# Minibinder design against a Bacillus YpoC-like domain-containing protein

Target sequence: MNLSKPWLEEDKYIPQLLQEWKSLEIEIKTLFANRQNDAVLLPMKQGIDLLIRFVFWSNKLPVVKLEEADIDGLLIKPVNFMERIQFLMLRPNLYPSFRQLTELFSEQEKQYSKYLAIEETKRKK

Starting binder sequence: SEEAEKKIEKFIKELDKLAEEALEAIKKTKNKKKAKNLFWAFLEIAIALKELRNPSPEVIEEVEEMDEETVDYFIEQYFLLLKKIIEE

The predicted pose of the binder on its target:
């Protein structure tokens, strides 16, 4: 039985994940611009799930519950990832939480791109 | 524009006030969990201040289209974040 293991083909699936985030970011921005704080709860939870997936897949790992994961052992992650994501989850429908989520995505993109550049250099040996 | 600059100045002034309140609350509390949450709230305010002090053309355009009530709405989002932690 062949099961999809996107964390082992992350160079294929991470671009699709980031495209989903771009669409969701626009949706959340629009909802806040219309002062619809209650309506942002669901898309914010979806964005948090995408970020978690991005972090685990960047490390070639399947997603597990954050409480059960060795987050400190991950090589490719935002600074203080666990604390920052737990904090924004307390009030996901407030605008500052959305800005933090956006910042966490930006940091993860930079960390992942740095990793890819390092791996490219190793291949040229 | 002059209108966008005035709104950005108001954002910075009000968010600076909230950042100072967060730092003062950290100094006053003996609850380590509350102090940690105040620190993270301070960092979210600082993220906004960083952007406002060096605004991109997109940020300037977005602020220019805001009426005063909308500016106050976004400032209140940061106030609510801090207030709820202080009251815990």
């Amino acid at each position: 039985m062949n099961l999809s293991k996107p964390w082992l083909e992350e160079d294929k699936y991470i671009p699709q994940l980031l495209q989903e985030w771009k669409s969701l970011e626009i949706e959340i921005k629009t909802l806040f611009a219309n002062r619809q704080n209650d309506a942002v709860l669901l898309p914010m939870k979806q964005g948090i799930d995408l970020l978690i997936r991005f972090v685990f897949w960047s490390n070639k790992l399947p997603v597990v519950k954050l409480e059960e994961a060795d987050i400190d052992g991950l090589l490719i992650k935002p600074v203080n990832f666990m604390e920052r994501i737990q904090f924004l989850m307390l009030r996901p429908n407030l605008y500052p939480s959305f800005r933090q989520l956006t910042e966490l995505f930006s940091e993860q993109e930079k960390q992942y791109s740095k990793y890819l550049a390092i791996e490219e250099t190793k291949r040229k040996k | 524009s002059e209108e966008a600059e005035k709104k950005i100045e108001k954002f910075i002034k009000e968010l600076d006030k909230l950042a100072e309140e967060a730092l003062e609350a950290i100094k006053k509390t003996k609850n380590k969990k509350k102090a940690k949450n105040l620190f993270w709230a301070f960092l979210e305010i600082a993220i906004a201040l960083k952007e406002l002090r060096n605004p991109s053309p997109e940020v300037i355009e977005e602020v220019e289209e805001m009426d005063e009530e909308t500016v106050d709405y976004f400032i209140e989002q940061y106030f609510l974040l801090l207030k709820k932690i202080i009251e815990e």

All structures and outcomes described here were computed, not measured, with each design judged at its predicted binding interface.

## Step 1: I60L/E62K/F74H

I60L/E62K/F74H was predicted to be very harmful relative to the starting design, and no reliable pose emerged. Binder F74 had packed against target F32 and Y95, E62 had formed a salt bridge with target K29, and I60 had made no consistent contact. A more polar ring at 74 and a reversed charge at 62 were both plausible causes.

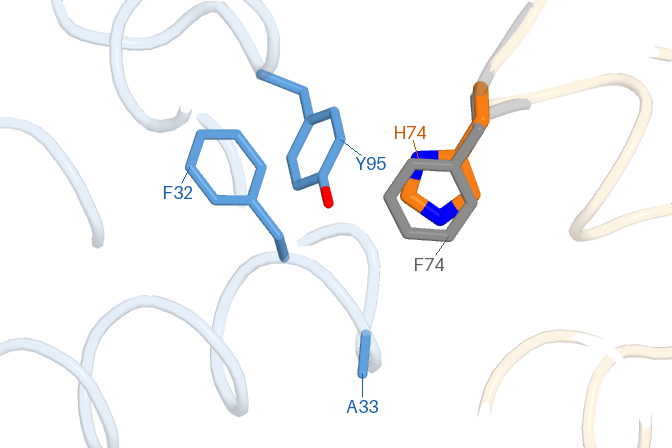
F74H, laid onto the earlier pose near target F32, A33 and Y95, with the old side chain in gray, the new one in orange and target residues in blue. Each close-up shows one of several predicted models, with close polar atoms joined by dashes; the text counts only contacts that most of the models share.

## Step 2: N37F/Y73K/E88K

With N37F/Y73K/E88K, predicted binding was much weaker and the binder's placement uncertain. Binder N37 had rested on target F87. Y73 had packed on target R35 and N37, hydrogen bonding to the latter, while E88 had paired with target R91. Both new lysines may have been repelled by those arginines.

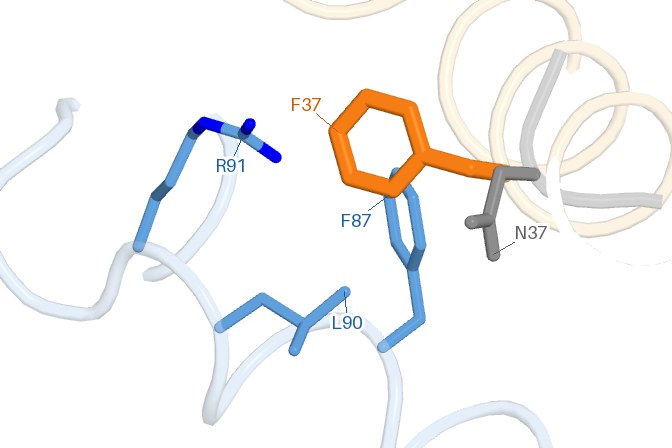
N37F, laid onto the earlier pose near target F87, L90 and R91.

## Step 3: N37R/F74Y

N37R/F74Y came out ahead in the prediction and became the working design. Binder residue 37 shifted its contact from target F87 to L90, and Y74 retained target Y95 but not F32. Binder K36 gained packing and a salt bridge with target E83, to which W40 now hydrogen bonded. These polar contacts may have contributed, but neither substitution could be credited alone.

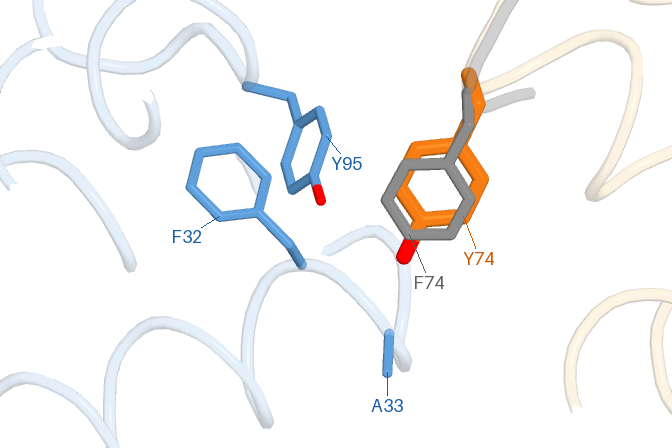
F74Y beside target F32, A33 and Y95.

## Step 4: E44Q/Y73D/Y78L

Predicted affinity was far lower for E44Q/Y73D/Y78L, which had no dependable pose. Binder Y73 had covered target F32, R35 and N37, and Y78 had lain against target Y95 and P96. E44 had packed on target F87 and Q100, close to the like-charged E103. Any relief from neutralizing E44 may have been outweighed by losing broad aromatic surfaces.

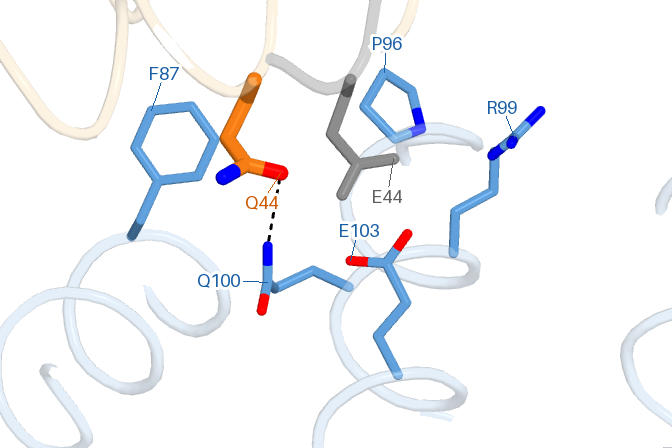
E44Q among target F87, P96, R99, Q100 and E103.

## Step 5: R37N/I47S/Q77T

R37N/I47S/Q77T was predicted to be beneficial and was adopted as the working design. Binder I47 had only grazed target R99 and E103, whereas S47 hydrogen bonded to R99, and binder E44 gained a salt bridge to the same arginine. This better polar match was a plausible source of the gain.

The restored binder N37 still touched target L90. T77 kept the packing on target L94 and Y95 but gave up glutamine's hydrogen bonds to target N37 and the Y95 backbone.

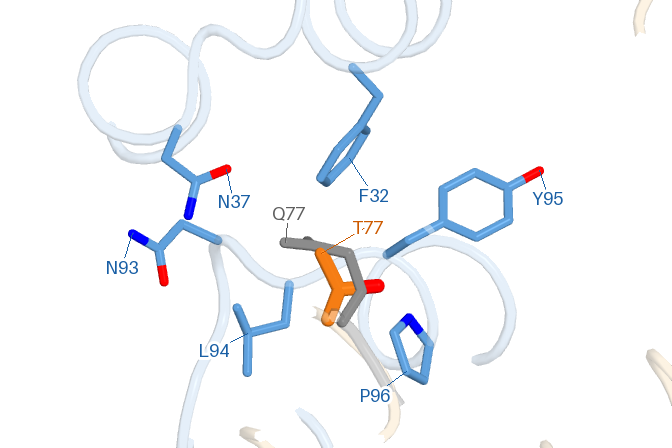
Q77T near target F32, N37, L94, Y95 and P96.

## Step 6: A48G/Y78W/L80F

A48G/Y78W/L80F fell far behind the working design in the prediction. Binder W78 kept target P96 but lost Y95, F80 touched target L94 as leucine had, and G48 lost a marginal contact with target R99. Although binder S47 gained a hydrogen bond to target E103, Y73 came off target F32, T77 came off target L94, and W40 only packed on target E83 instead of hydrogen bonding. The larger rings may have displaced their neighbours, and glycine tends to destabilize helices.

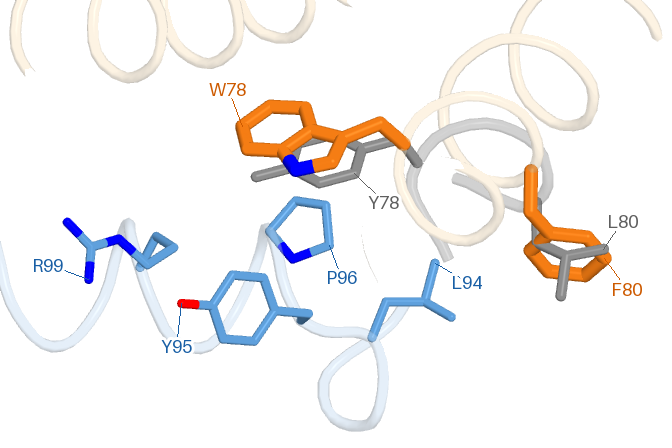
Y78W and L80F beside target L94, Y95, P96 and R99.

## Step 7: Y78Q/L81I/K84D

The prediction for Y78Q/L81I/K84D was strongly deleterious, with no trustworthy pose. Binder Y78 had packed on target Y95 and P96, L81 on target F87 and P96, and K84 on target R91. Aspartate could in principle pair with that arginine, but losing a ring at 78 and changing the branching at 81 probably spoiled the nonpolar fit.

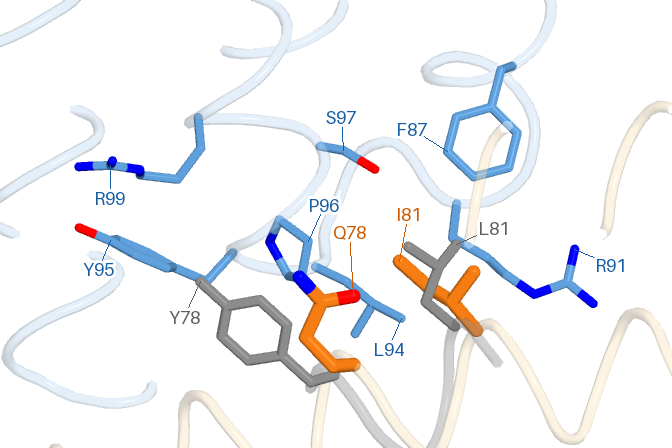
L81I and Y78Q near target F87, R91, L94, Y95, P96 and R99.

## Step 8: N37D/L81S/I85V

N37D/L81S/I85V gave much weaker predicted binding and an unresolved pose. Binder N37 and I85 had both touched target L90, while L81 had covered target F87 and P96. Adding a charge and shortening the aliphatic side chains likely left this hydrophobic surface poorly matched.

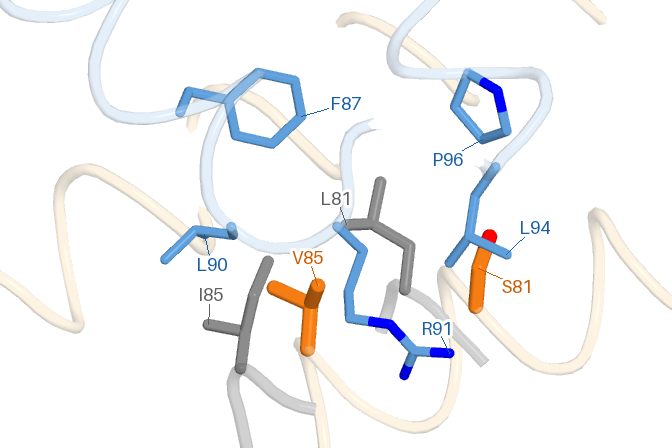
L81S and I85V, laid onto the earlier pose near target F87, L90, R91, L94 and P96.

## Step 9: N37M/E69W/Y73Q

N37M/E69W/Y73Q was predicted to be highly harmful, and the binder could not be placed reliably. The substitutions removed binder E69, which had formed a salt bridge with target R35, and the Y73 ring, which had spanned target F32, R35 and N37. Methionine might have suited target L90, the partner of binder N37, but any such benefit was hidden.

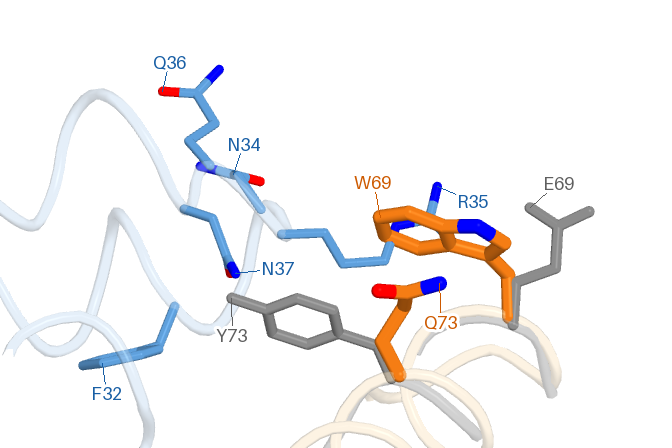
Y73Q and E69W, laid onto the earlier pose near target F32, R35, Q36 and N37.

## Step 10: Y73H/I85V

For Y73H/I85V, predicted affinity was much lower. Binder H73 preserved the packing on target R35 and the hydrogen bond to target N37, but no longer packed on F32 or N37. Binder V85 and N37 both moved from target L90 to F87. Binder S47 gained a hydrogen bond to target E103, while W40 and E44 lost their polar links to target E83 and R99. The smaller side chains may have let the binder shift.

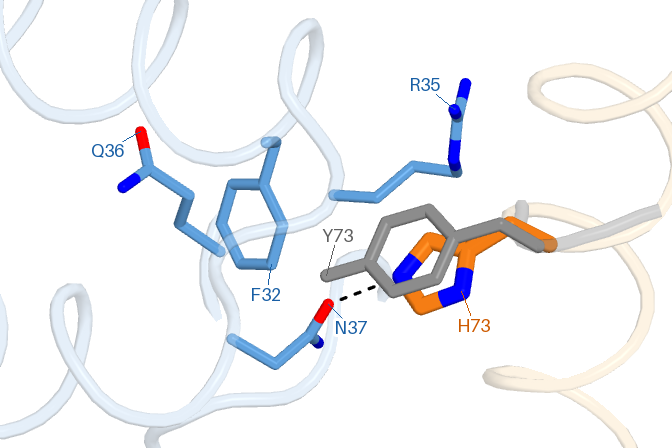
Y73H beside target F32, R35, Q36 and N37.

## Step 11: N37Q/E69S

N37Q/E69S came out behind in the prediction. Binder Q37 only brushed target F87, L90 and R91, where asparagine had packed on L90. S69 exchanged the salt bridge with target R35 for hydrogen bonds. Binder E44 left target F87 and Q100 for P96, a rearrangement that may have cost more than binder W40 and S47 gained at target E83 and E103.

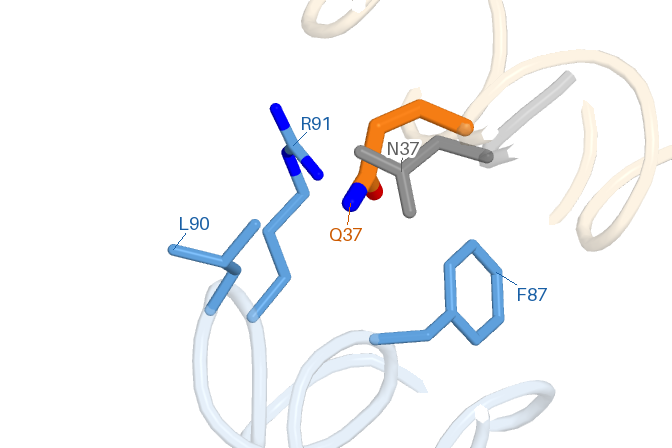
N37Q near target F87, L90 and R91.

## Step 12: E69K/K84A/E88Q

Predicted binding was stronger with E69K/K84A/E88Q, which was carried forward as the working design. Binder K69 packed on target R35 without the former salt bridge, showing that this pairing was dispensable here. A84 kept the contact with target R91, and residue 88 had no stable contact before or after. Binder T77 gained a hydrogen bond to the target Y95 backbone. Removing a positive charge beside R91 may have helped, though K84A was never tested alone.

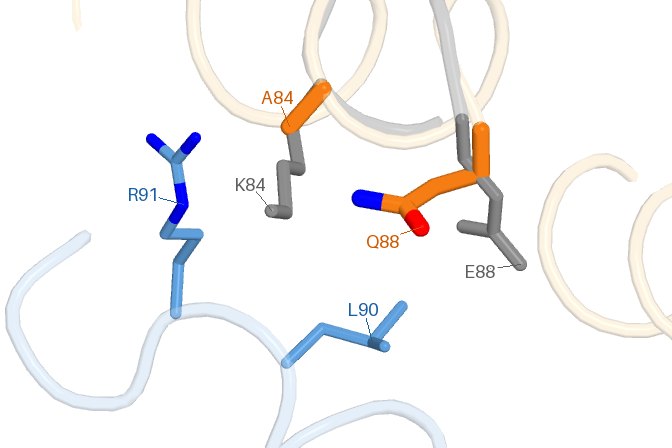
K84A and E88Q near target L90 and R91.

## Step 13: E62K/Y78F/I85Y

E62K/Y78F/I85Y was predicted to be strongly deleterious. Binder F78 kept target Y95 and P96 and added R99, while Y85 kept target F87 and L90 and hydrogen bonded to the F87 backbone. K62, at a previously uninvolved position, skimmed target Y95. These local contacts did not explain the result. The cost may have arisen on binder helix 2, where N37, W40 and A41 lost interactions with target L90, E83 and F87, respectively.

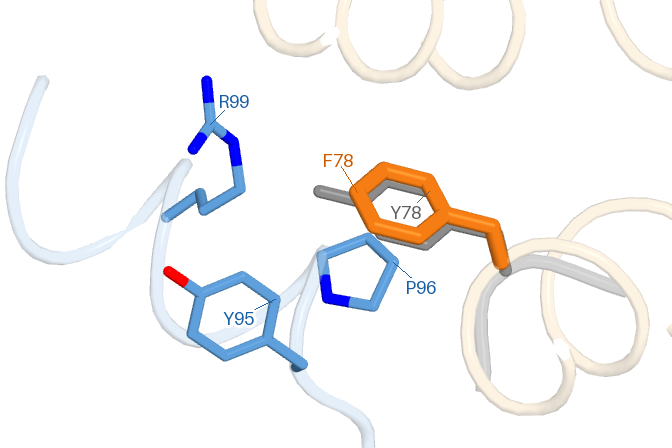
Y78F beside target Y95, P96 and R99.

## Step 14: E44Q/E51N/L81A

E44Q/E51N/L81A ended far behind in the prediction, without a credible pose. Binder E44 and E51 had both formed salt bridges with target R99, and L81 had nestled among target F87, R91, L94 and P96. Removing the charges and truncating the leucine probably weakened the polar and nonpolar parts of the interface together.

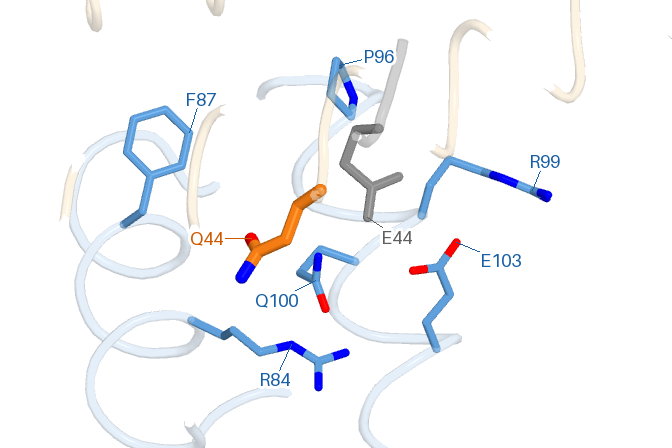
E44Q among target R84, F87, P96, R99, Q100 and E103.

## Step 15: E44F/E62I/Y78F

Predicted affinity dropped sharply with E44F/E62I/Y78F, and the pose was uncertain. Binder E62 had lacked a lasting contact, and phenylalanine at 78 had preserved the local packing in step 13. That made E44F the likeliest cause, since it put a bulky ring where glutamate had fitted among target F87, R99 and Q100 and paired with R99.

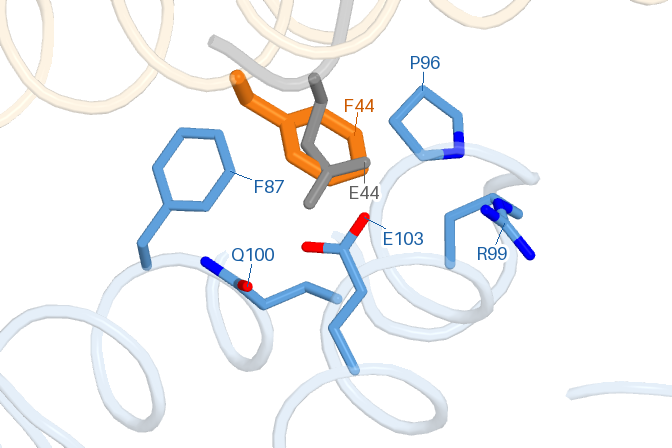
E44F among target F87, P96, R99, Q100 and E103.

## Step 16: N37R/Y74F/L80E

N37R/Y74F/L80E was predicted to be very harmful. Binder F74 still packed on target F32 and Y95 but lacked the hydrogen bond tyrosine had by then formed with the target A33 backbone. R37 lost target L90, and E80 put a charge against the nonpolar target L94. Binder W40, A41 and E44 also lost interactions with target E83, F87 and Q100. Since R37 had accompanied a gain in step 3, the missing hydroxyl and the new acid were more plausible causes.

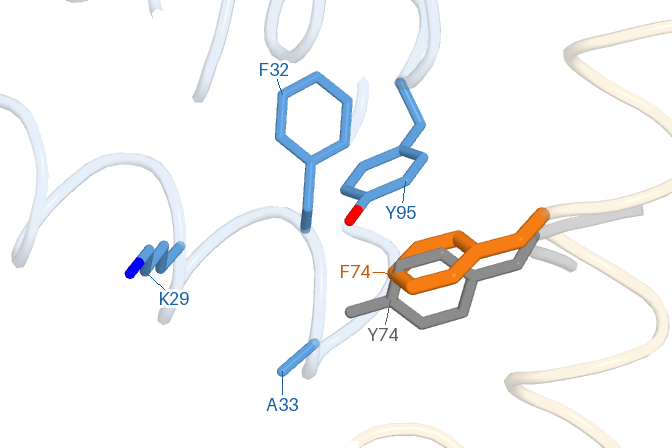
Y74F beside target K29, F32, A33 and Y95.

## Step 17: Y74K/Y78Q

Y74K/Y78Q left predicted binding much weaker and yielded no reliable pose. Both binder tyrosines had packed on target Y95, with Y74 also engaging target F32 and the A33 backbone, and Y78 reaching target P96. Flexible polar side chains probably could not replace these rings.

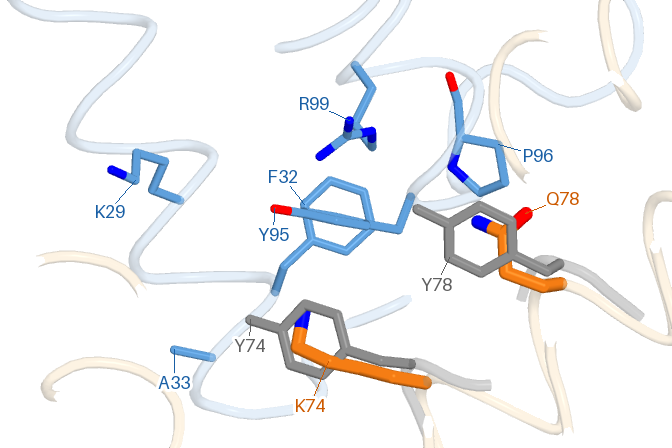
Y74K and Y78Q, laid onto the earlier pose near target F32, A33, Y95, P96 and R99.

## The resulting design

The best design came from step 12 and differed from the start by I47S/E69K/F74Y/Q77T/K84A/E88Q. It came out far ahead of the starting design in the prediction, with a confidently modelled interface.

Final binder sequence: SEEAEKKIEKFIKELDKLAEEALEAIKKTKNKKKAKNLFWAFLEIASALKELRNPSPEVIEEVEEMDEKTVDYYIETYFLLLKAIIEQ

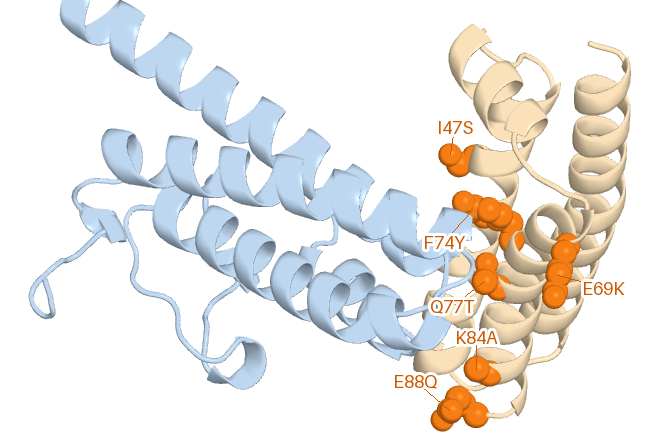
The final complex, with the target in pale blue, the binder in pale orange and side chains that differ from the start as orange spheres.

## What the predictions favored

Because substitutions were always tested together, preferences at single positions remained inferences.

On binder helix 4, the predictions favored tyrosines at 73, 74 and 78 to cover target F32, R35, Y95 and P96, with Y74 also hydrogen bonding to the target A33 backbone. Binder L80, L81 and I85 supplied aliphatic packing across target F87, L90, L94 and P96. Small side chains sufficed at binder 77, where threonine bonded to the target Y95 backbone, and at 84, where alanine met target R91.

On binder helix 2, W40 and A41 lay against target F87, and N37 against target L90, although arginine at 37 was once tolerated. The charged target residues were matched by polar partners: binder E44, S47 and E51 for R99, and K36 and the W40 indole for E83. Binder D67 and T70 engaged target R35, and an additional acid at 69 was unnecessary.

The predictions argued against replacing binder E44, Y73, Y78, L81 or I85, since every variant that did so fell far behind, even with conservative substitutions. Variants that abandoned the tyrosine at 74, or put a ring or charge at 80, did likewise. New local contacts did not ensure stronger predicted binding when the established packing and hydrogen bonds slipped elsewhere.